Q: Which surface of the target does this antibody Fv cover?

A: The target is Large polyvalent protein-associated domain-containing protein, and the Fv covers a patch of strands and loops that mixes aromatic, acidic and other side chains. Every structure and outcome here is predicted, and none is measured.

Q: Here are the sequences, numbered sequentially along each chain.

Target: MKKWVENKELYGAVVHTLVFGHHGEDPEVIVALFRDSEGDWFTTSNVLNTYWDLLTGKEVCEHDAKMMVEEMVYDHFADEKRYYEEICEEFDNAGGE

Starting Fv: VH: QVQLQESGPGLVKPSETLSLTCTVSGFSLDNAEYHWVRQAPGKGLEWLGVIDYDGDVYYNTPFTSRLTISVDTSKNQFSLKLSSVTAADTAVYYCARLDDPSTLHWGQGTLVTVSS VL: EIVLTQSPDFQSVTPKEKVTITCRASQSVNSNAHWYQQKPDQSPKLLIKHANTLESGIPSRFSGSGSGTDFTLTINSLEAEDAATYYCQQRYKLPFTFGQGTKLEIK

Structure prediction before any mutation:
């Protein structure tokens, strides 16, 4: 189950962290989202392989910035799913999923 | 005003461990990111590693076996240790703090010479 | 690792002329590229952050442009104090890397 948490700070401001809850395990951190003092939004993520990369500029609200991040995460894992399905098809005659 | 000051011995013998400390004033180490960068005489800048806001440490690939970056929040200091040094490790070593994901504030740098 | 290649390595320039320095990344760094000035025996000084944003306190004759793989630092109407070595840096992906530097001298 995905959720946003705000339990970390950077430079005196809140870091918005997207986490996935795995069954029986601690939540996995997927992306950290941060709004700097000038209002620009940045991400850092081992999953997306970014380090405080500029996501979007001023005037984008927190809700829309989070939606942008969620879309990026979805696209990343959708690509990975397609890749691993292709691998499984190489081993299966049925071309299964 | 944030100030960073590198300190440590200026001369290290080959095969020994280079050890440096960066003292930060004006801010707590908590909830910020800190980097080490070096520059061999007459050469370009080389990034060595970072300790991120969450306390995780990342090293540049050639240094993963020799480099240790650590922090002592009670002294407001972070440290660099580079083992098994050679003459190629002679450089000015800089510590730096990342302010808002945009700006590195650099220390003055300290020259470390690796020589017999 | 993302390699940054600057051009030129060295340039000798007459005061008040326009200077252009380029930085090309081996793969996209989006806009997470930065420009530094370094004078002899000094720490690097940030000029341009995130490709095109001028750092506070830096003269307006400096500007930056580009995104993706191609970035440009421009000095309009060069001043004598601009003689220095200039570096680009990417902080898009670990490990962070610098360009090899461009040394700028005054004729």
């Amino acid at each position: 189950m995905k959720k946003w948490v705000e339990n970390k700070e950077l430079y005196g401001a809140v870091v918005h962290t997207l986490v996935f809850g795995h069954h029986g395990e601690d939540p996995e951190v997927i992306v950290a989202l941060f709004r700097d003092s000038e209002g620009d939004w940045f991400t850092t993520s081992n999953v997306l392989n970014t380090y405080w990369d500029l996501l979007t500029g001023k005037e984008v609200c927190e809700h829309d910035a989070k939606m942008m991040v969620e879309e990026m995460v979805y696209d990343h894992f959708a690509d990975e799913k397609r890749y691993y399905e292709e691998i499984c098809e190489e081993f299966d005659n049925a071309g299964g999923e | 005003q944030v100030q960073l000051q590198e300190s440590g011995p200026g001369l290290v013998k080959p095969s020994e461990t280079l050890s440096l400390t960066c003292t930060v004033s004006g801010f707590s180490l908590d909830n910020a990111e800190y980097h080490w960068v070096r520059q061999a005489p007459g050469k370009g800048l080389e990034w060595l590693g970072v300790i991120d806001y969450d306390g995780d440490v990342y090293y540049n690939t050639p240094f993963t076996s020799r480099l240790t970056i650590s922090v002592d929040t009670s002294k407001n200091q972070f440290s660099l240790k580079l083992s098994s040094v050679t003459a190629a490790d002679t450089a000015v070593y800089y510590c730096a703090r990342l302010d808002d994901p945009s700006t590195l504030h650099w220390g003055q740098g300290t020259l470390v010479t690796v020589s017999s | 690792e993302i390699v940054l290649t600057q051009s030129p390595d060295f340039q000798s320039v007459t005061p008040k002329e326009k200077v252009t320095i380029t930085c090309r990344a081996s793969q996209s760094v989006n806009s997470n590229a930065h420009w530094y000035q370094q004078k002899p025996d000094q720490s690097p000084k940030l000029l341009i952050k995130h490709a095109n944003t001028l750092e506070s306190g830096i003269p307006s004759r400096f500007s930056g442009s580009g995104s993706g793989t191609d970035f440009t630092l421009t000095i309009n109407s060069l001043e004598a104090e601009d003689a220095a070595t200039y570096y680009c840096q990417q902080r898009y992906k670990l490990p962070f890397t610098f360009g090899q530097g461009t040394k700028l001298e005054i004729k």

Each trial is compared with the best design so far, the template. What does heavy-chain E33I do?

A: E33, in CDR-H1, hydrogen-bonds to target Y51 and W52 and rests against Y51. The edit is predicted to be deleterious and is dropped. No reliable pose emerges, possibly because isoleucine cannot accept hydrogen bonds from those aromatic side chains.

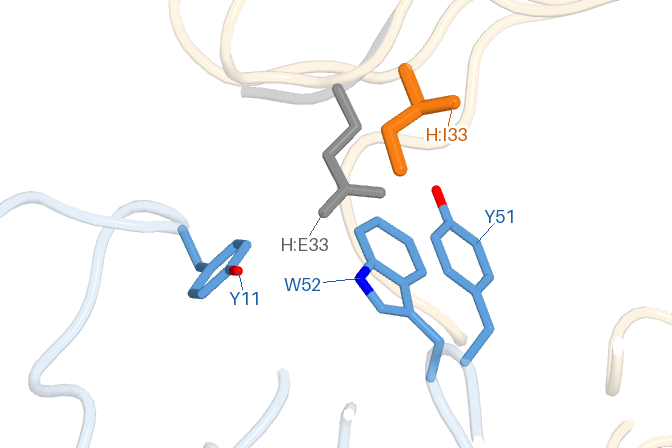
Heavy-chain E33I, with the old side chain gray, the new one orange, and target Y11, Y51 and W52 blue. Each close-up shows one of several predicted models, with close polar atoms joined by dashes; a bond that most other predictions lack is treated as absent in the text.

Q: And heavy-chain N31W?

A: N31, also in CDR-H1, only grazes target E9, L10 and Y11. Predicted binding is greatly reduced, so the template stands. The complex cannot be modelled with confidence; tryptophan may be too large for this spot in the starting design.

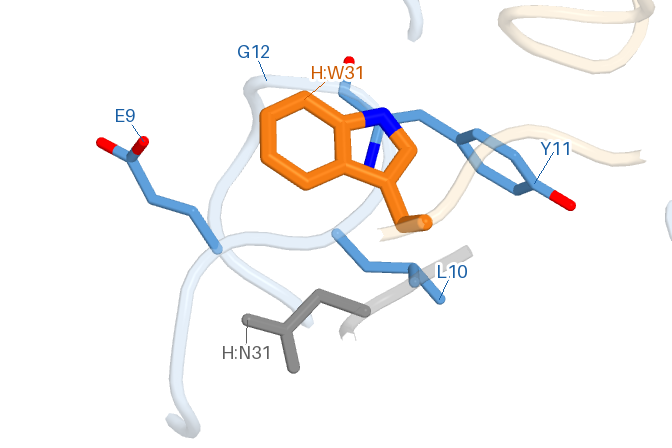
Heavy-chain N31W beside target E9, L10, Y11 and G12.

Q: What about light-chain F96M?

A: F96, in CDR-L3, lies against target Y51. The variant is predicted to bind much more tightly and becomes the template. M96 hardly reaches Y51, but heavy-chain H35 now touches and hydrogen-bonds to that tyrosine, and heavy-chain E33 settles against target W52. Light-chain N30 loses its hydrogen bond to target D53. Replacing a rigid ring with a flexible side chain may let Y51 sit better against the heavy chain.

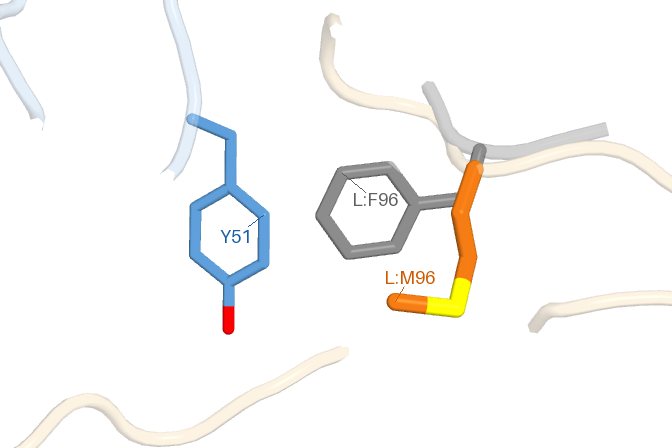
Light-chain F96M beside target Y51.

Q: What happens with heavy-chain L29I and light-chain K93R+M96L together?

A: L29, in CDR-H1, has no lasting target contact. In CDR-L3, K93 leans on target N49 and M96 brushes target Y51. The result is a predicted gain, and all three edits enter the template. I29 stays out of contact, R93 keeps touching N49 while adding a hydrogen bond to its backbone, and L96 fits against Y51. The light-chain contacts could explain the gain, but no edit is isolated.

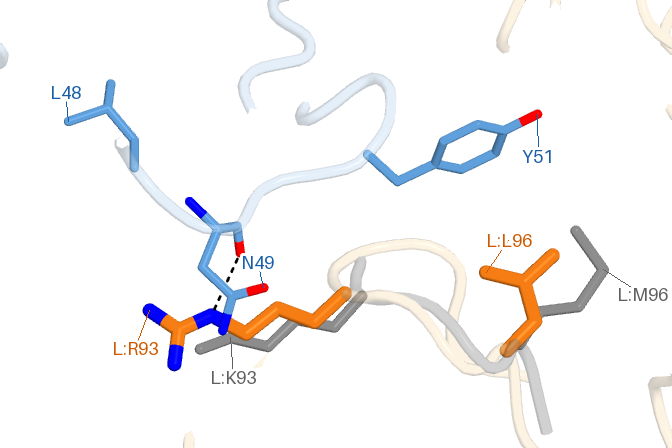
Light-chain K93R+M96L with target L48, N49 and Y51.

Q: How does heavy-chain R97D+D100L+P101I fare?

A: All lie in CDR-H3. R97 contacts target Y11, D100 sits against target D36 despite their like charges, and P101 nestles among target F34, F42 and W52. The variant is predicted to bind far worse and is discarded. Its pose is uncertain. Changing charges while removing a rigid proline may reshape the loop, though no single edit can be blamed.

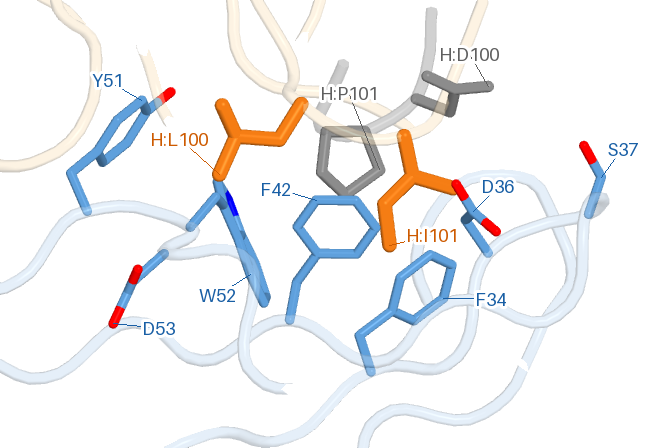
Heavy-chain D100L+P101I, laid onto the earlier design's pose, with target F34, D36, S37, F42 and W52.

Q: What does heavy-chain N31F do?

A: In the current template, N31 touches target E9 and shares a backbone hydrogen bond with target Y11. Predicted binding is about unchanged, and N31 stays. F31 preserves both contacts, so an aromatic ring can fit here. The earlier loss with tryptophan might reflect its greater size or the different template.

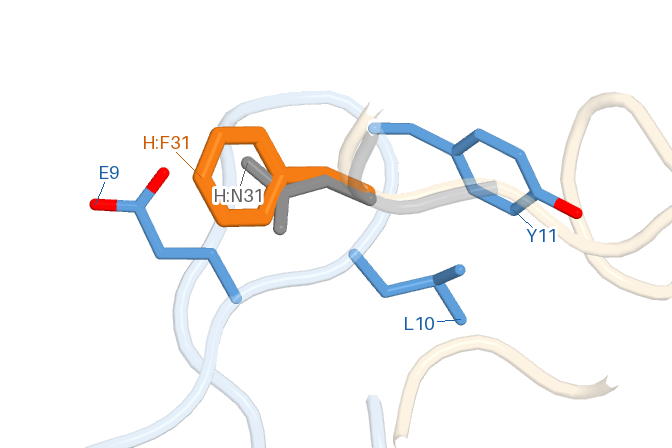
Heavy-chain N31F with target E9, L10 and Y11.

Q: And heavy-chain N31K?

A: This replaces the same asparagine beside target E9 and Y11. It is predicted to be neutral and is not kept. K31 retains the backbone bond and forms a salt bridge with E9. Such pairs often bring little when water competes for the charges, which may apply here.

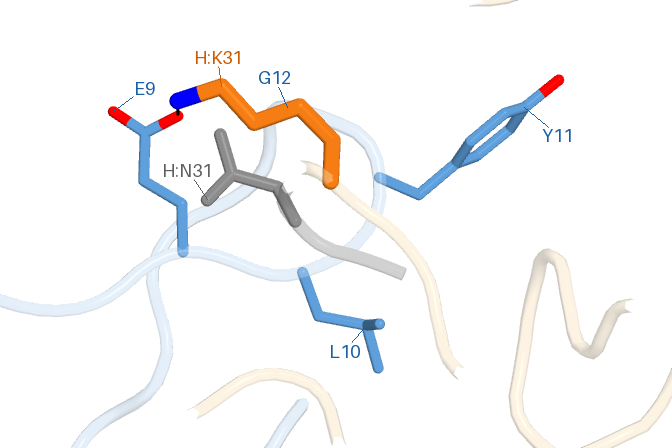
Heavy-chain N31K near target E9, L10, Y11 and G12.

Q: What about light-chain S31A?

A: S31, in CDR-L1, just skims target L54. The variant is predicted to bind about equally well, leaving the template as it is. A31 has no stable contact, suggesting that the serine hydroxyl contributes little.

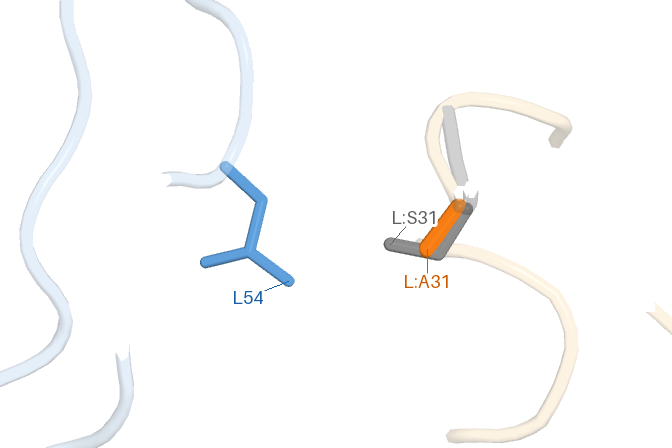
Light-chain S31A beside target L54.

Q: How does heavy-chain N31D compare?

A: Again, N31 meets target E9 and bonds to the backbone of target Y11. There is no clear predicted gain or loss, so N31 remains. D31 keeps the backbone bond but loses contact with the similarly charged E9, while heavy-chain D100 gains a hydrogen bond to the backbone of target S37. Bonding through its backbone probably lets position 31 accept varied side chains in this template.

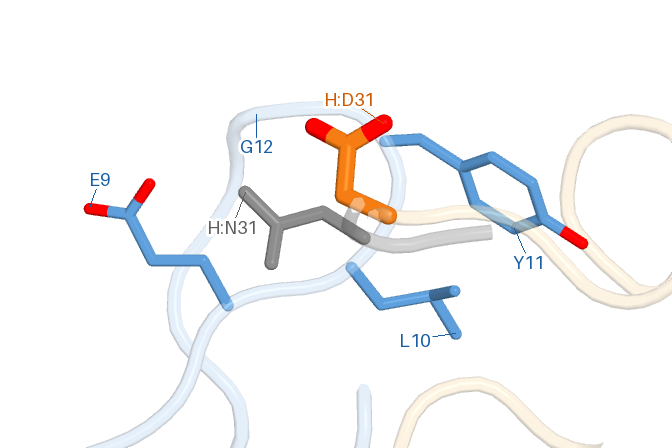
Heavy-chain N31D with target E9, L10, Y11 and G12.

Q: What about heavy-chain H35L+P101F with light-chain Y92I?

A: H35, in CDR-H1, touches and hydrogen-bonds to target Y51, and P101 meets target F34, F42 and W52. Y92, in CDR-L3, lies along target T50 and D53 and bonds backbone to backbone with Y51. A large predicted loss rules the combination out.

L35 no longer engages the target. F101 keeps the proline's partners and adds target L10 and Y11, while I92 loses only T50. Heavy-chain Y58 also loses its hydrogen bond to target N46, and light-chain N32 and H50 let go of target L54. The missing histidine bond or a shift forced by the phenylalanine could be responsible, but the trial cannot separate the edits.

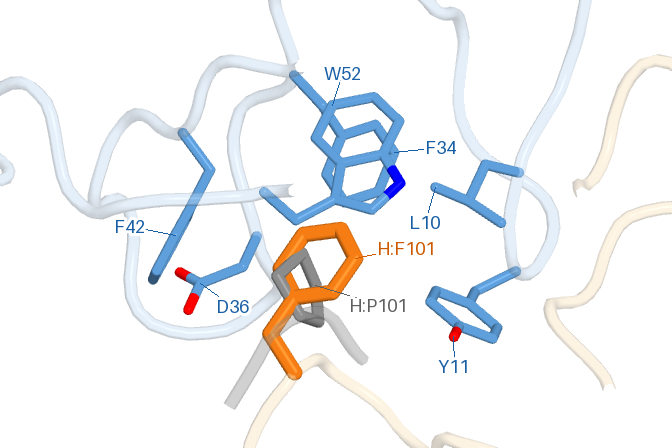
Heavy-chain P101F among target L10, Y11, F34, F42 and W52.

Q: What does light-chain R91N do?

A: R91, in CDR-L3, has only glancing contact with target Y51 and W52. The edit is predicted to be neutral and is left out. N91 is similarly peripheral, and heavy-chain E33 stops packing against Y51. The arginine's length and charge seem to matter little.

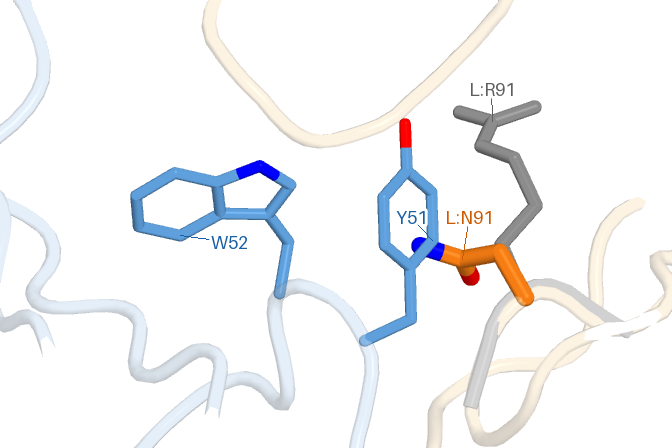
Light-chain R91N near target Y51 and W52.

Q: And heavy-chain E33R?

A: In the template, E33 both hydrogen-bonds to and presses against target Y51 and W52. The variant is predicted to bind much more weakly, so E33 stays. No dependable pose is available. Arginine is longer and oppositely charged and, like isoleucine, probably cannot replace glutamate as a hydrogen-bond acceptor.

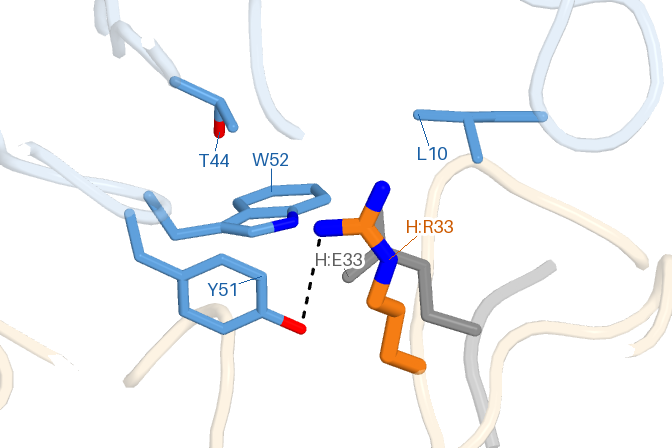
Heavy-chain E33R with target L10, T44, Y51 and W52.

Q: How does heavy-chain Y58N fare?

A: Y58, in CDR-H2, hydrogen-bonds to target N46. Predicted binding is essentially unchanged, and the template holds. The shorter N58 makes no persistent contact, so that bond appears dispensable.

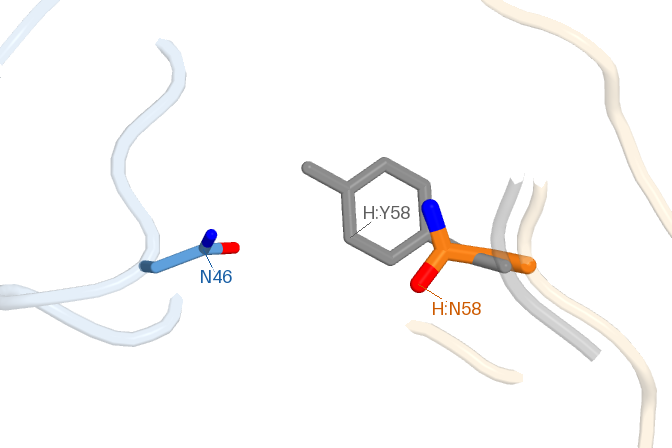
Heavy-chain Y58N beside target N46.

Q: What about heavy-chain A32S?

A: A32, in CDR-H1, rests on target Y11. Serine is predicted to be neutral and is not adopted. It only brushes target L10 and Y11, while heavy-chain D100 gains a hydrogen bond to the backbone of target S37. These small changes may cancel.

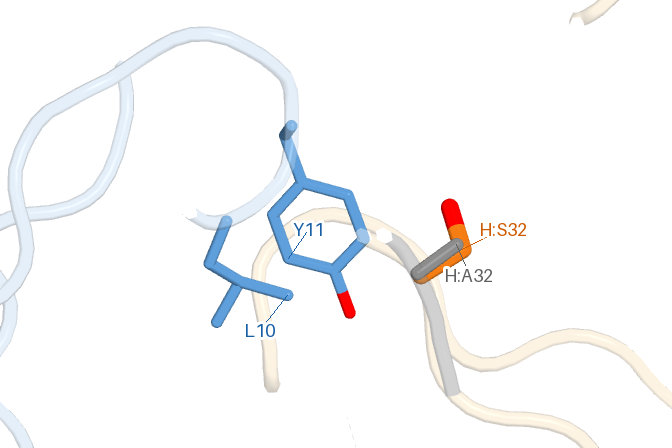
Heavy-chain A32S near target L10 and Y11.

Q: What happens with light-chain R93G?

A: R93 lies against target N49 and hydrogen-bonds to its backbone. Predicted binding is reduced, so R93 is retained. G93 scarcely reaches target N49 and Y51. Light-chain N32 loses its bond to target L54, and light-chain H50 leaves target F42 and L54. New contacts from heavy-chain L98 to target W52 and heavy-chain D100 to target S37 apparently do not compensate. Glycine likely both gives up the hold on N49 and loosens CDR-L3.

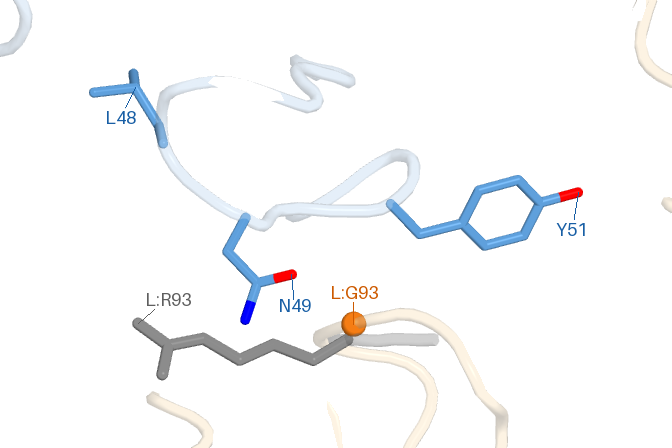
Light-chain R93G with target L48, N49 and Y51.

Q: And heavy-chain L98F?

A: L98, in CDR-H3, hydrogen-bonds through its backbone to target Y11. The edit is predicted to be beneficial and joins the template. F98 lies against target W52. Heavy-chain E33 trades its hydrogen bond to W52 for bonding and packing with Y11, heavy-chain D100 bonds to the backbone of target S37, and heavy-chain N31 loses its contacts with target E9 and Y11. The meeting of aromatic rings plausibly helps, though the surrounding rearrangement may also contribute.

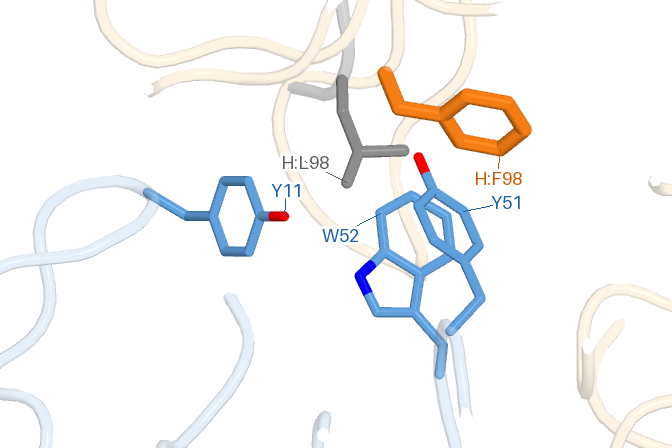
Heavy-chain L98F with target Y11, Y51 and W52.

Q: Which design is best overall?

A: It carries heavy-chain L29I+L98F and light-chain K93R+F96L. It is predicted to bind far better than the start, with a confidently modelled interface.

Its sequence: VH: QVQLQESGPGLVKPSETLSLTCTVSGFSIDNAEYHWVRQAPGKGLEWLGVIDYDGDVYYNTPFTSRLTISVDTSKNQFSLKLSSVTAADTAVYYCARFDDPSTLHWGQGTLVTVSS VL: EIVLTQSPDFQSVTPKEKVTITCRASQSVNSNAHWYQQKPDQSPKLLIKHANTLESGIPSRFSGSGSGTDFTLTINSLEAEDAATYYCQQRYRLPLTFGQGTKLEIK

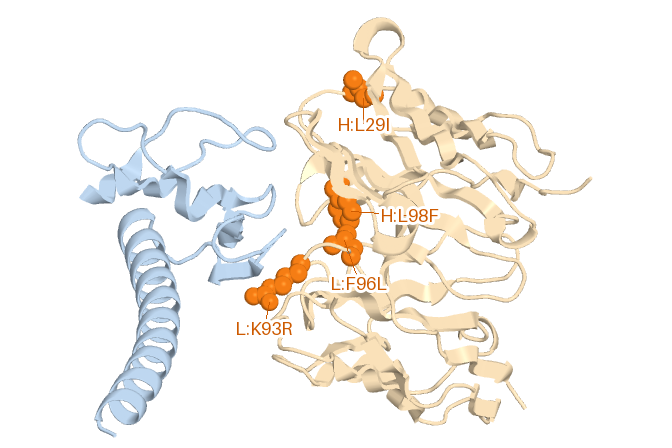
The whole final complex, with the target pale blue, the binder pale orange and side chains that differ from the start as orange spheres.

Q: What does this target want from a binder?

A: The predictions favor surrounding target Y51 and W52 with hydrogen-bond partners and well-fitted hydrophobic groups. That means glutamate at heavy-chain 33, phenylalanine at heavy-chain 98, and leucine or methionine rather than phenylalanine at light-chain 96. At light-chain 93, they favor a long hydrogen-bond donor such as arginine, reaching target N49.

Heavy-chain H35 offers a polar ring to target Y51, the compact heavy-chain P101 fits among the target's aromatics, and light-chain Y92 covers target T50 and D53. These look worth keeping, although their replacements appear only in combined edits.

The predictions disfavor isoleucine or arginine at heavy-chain 33, glycine at light-chain 93, and changing the charges and proline of CDR-H3 together. Tryptophan at heavy-chain 31 is also a risk. The other edits tried there, and those at heavy-chain 32 and 58 and light-chain 31 and 91, leave predicted binding about the same.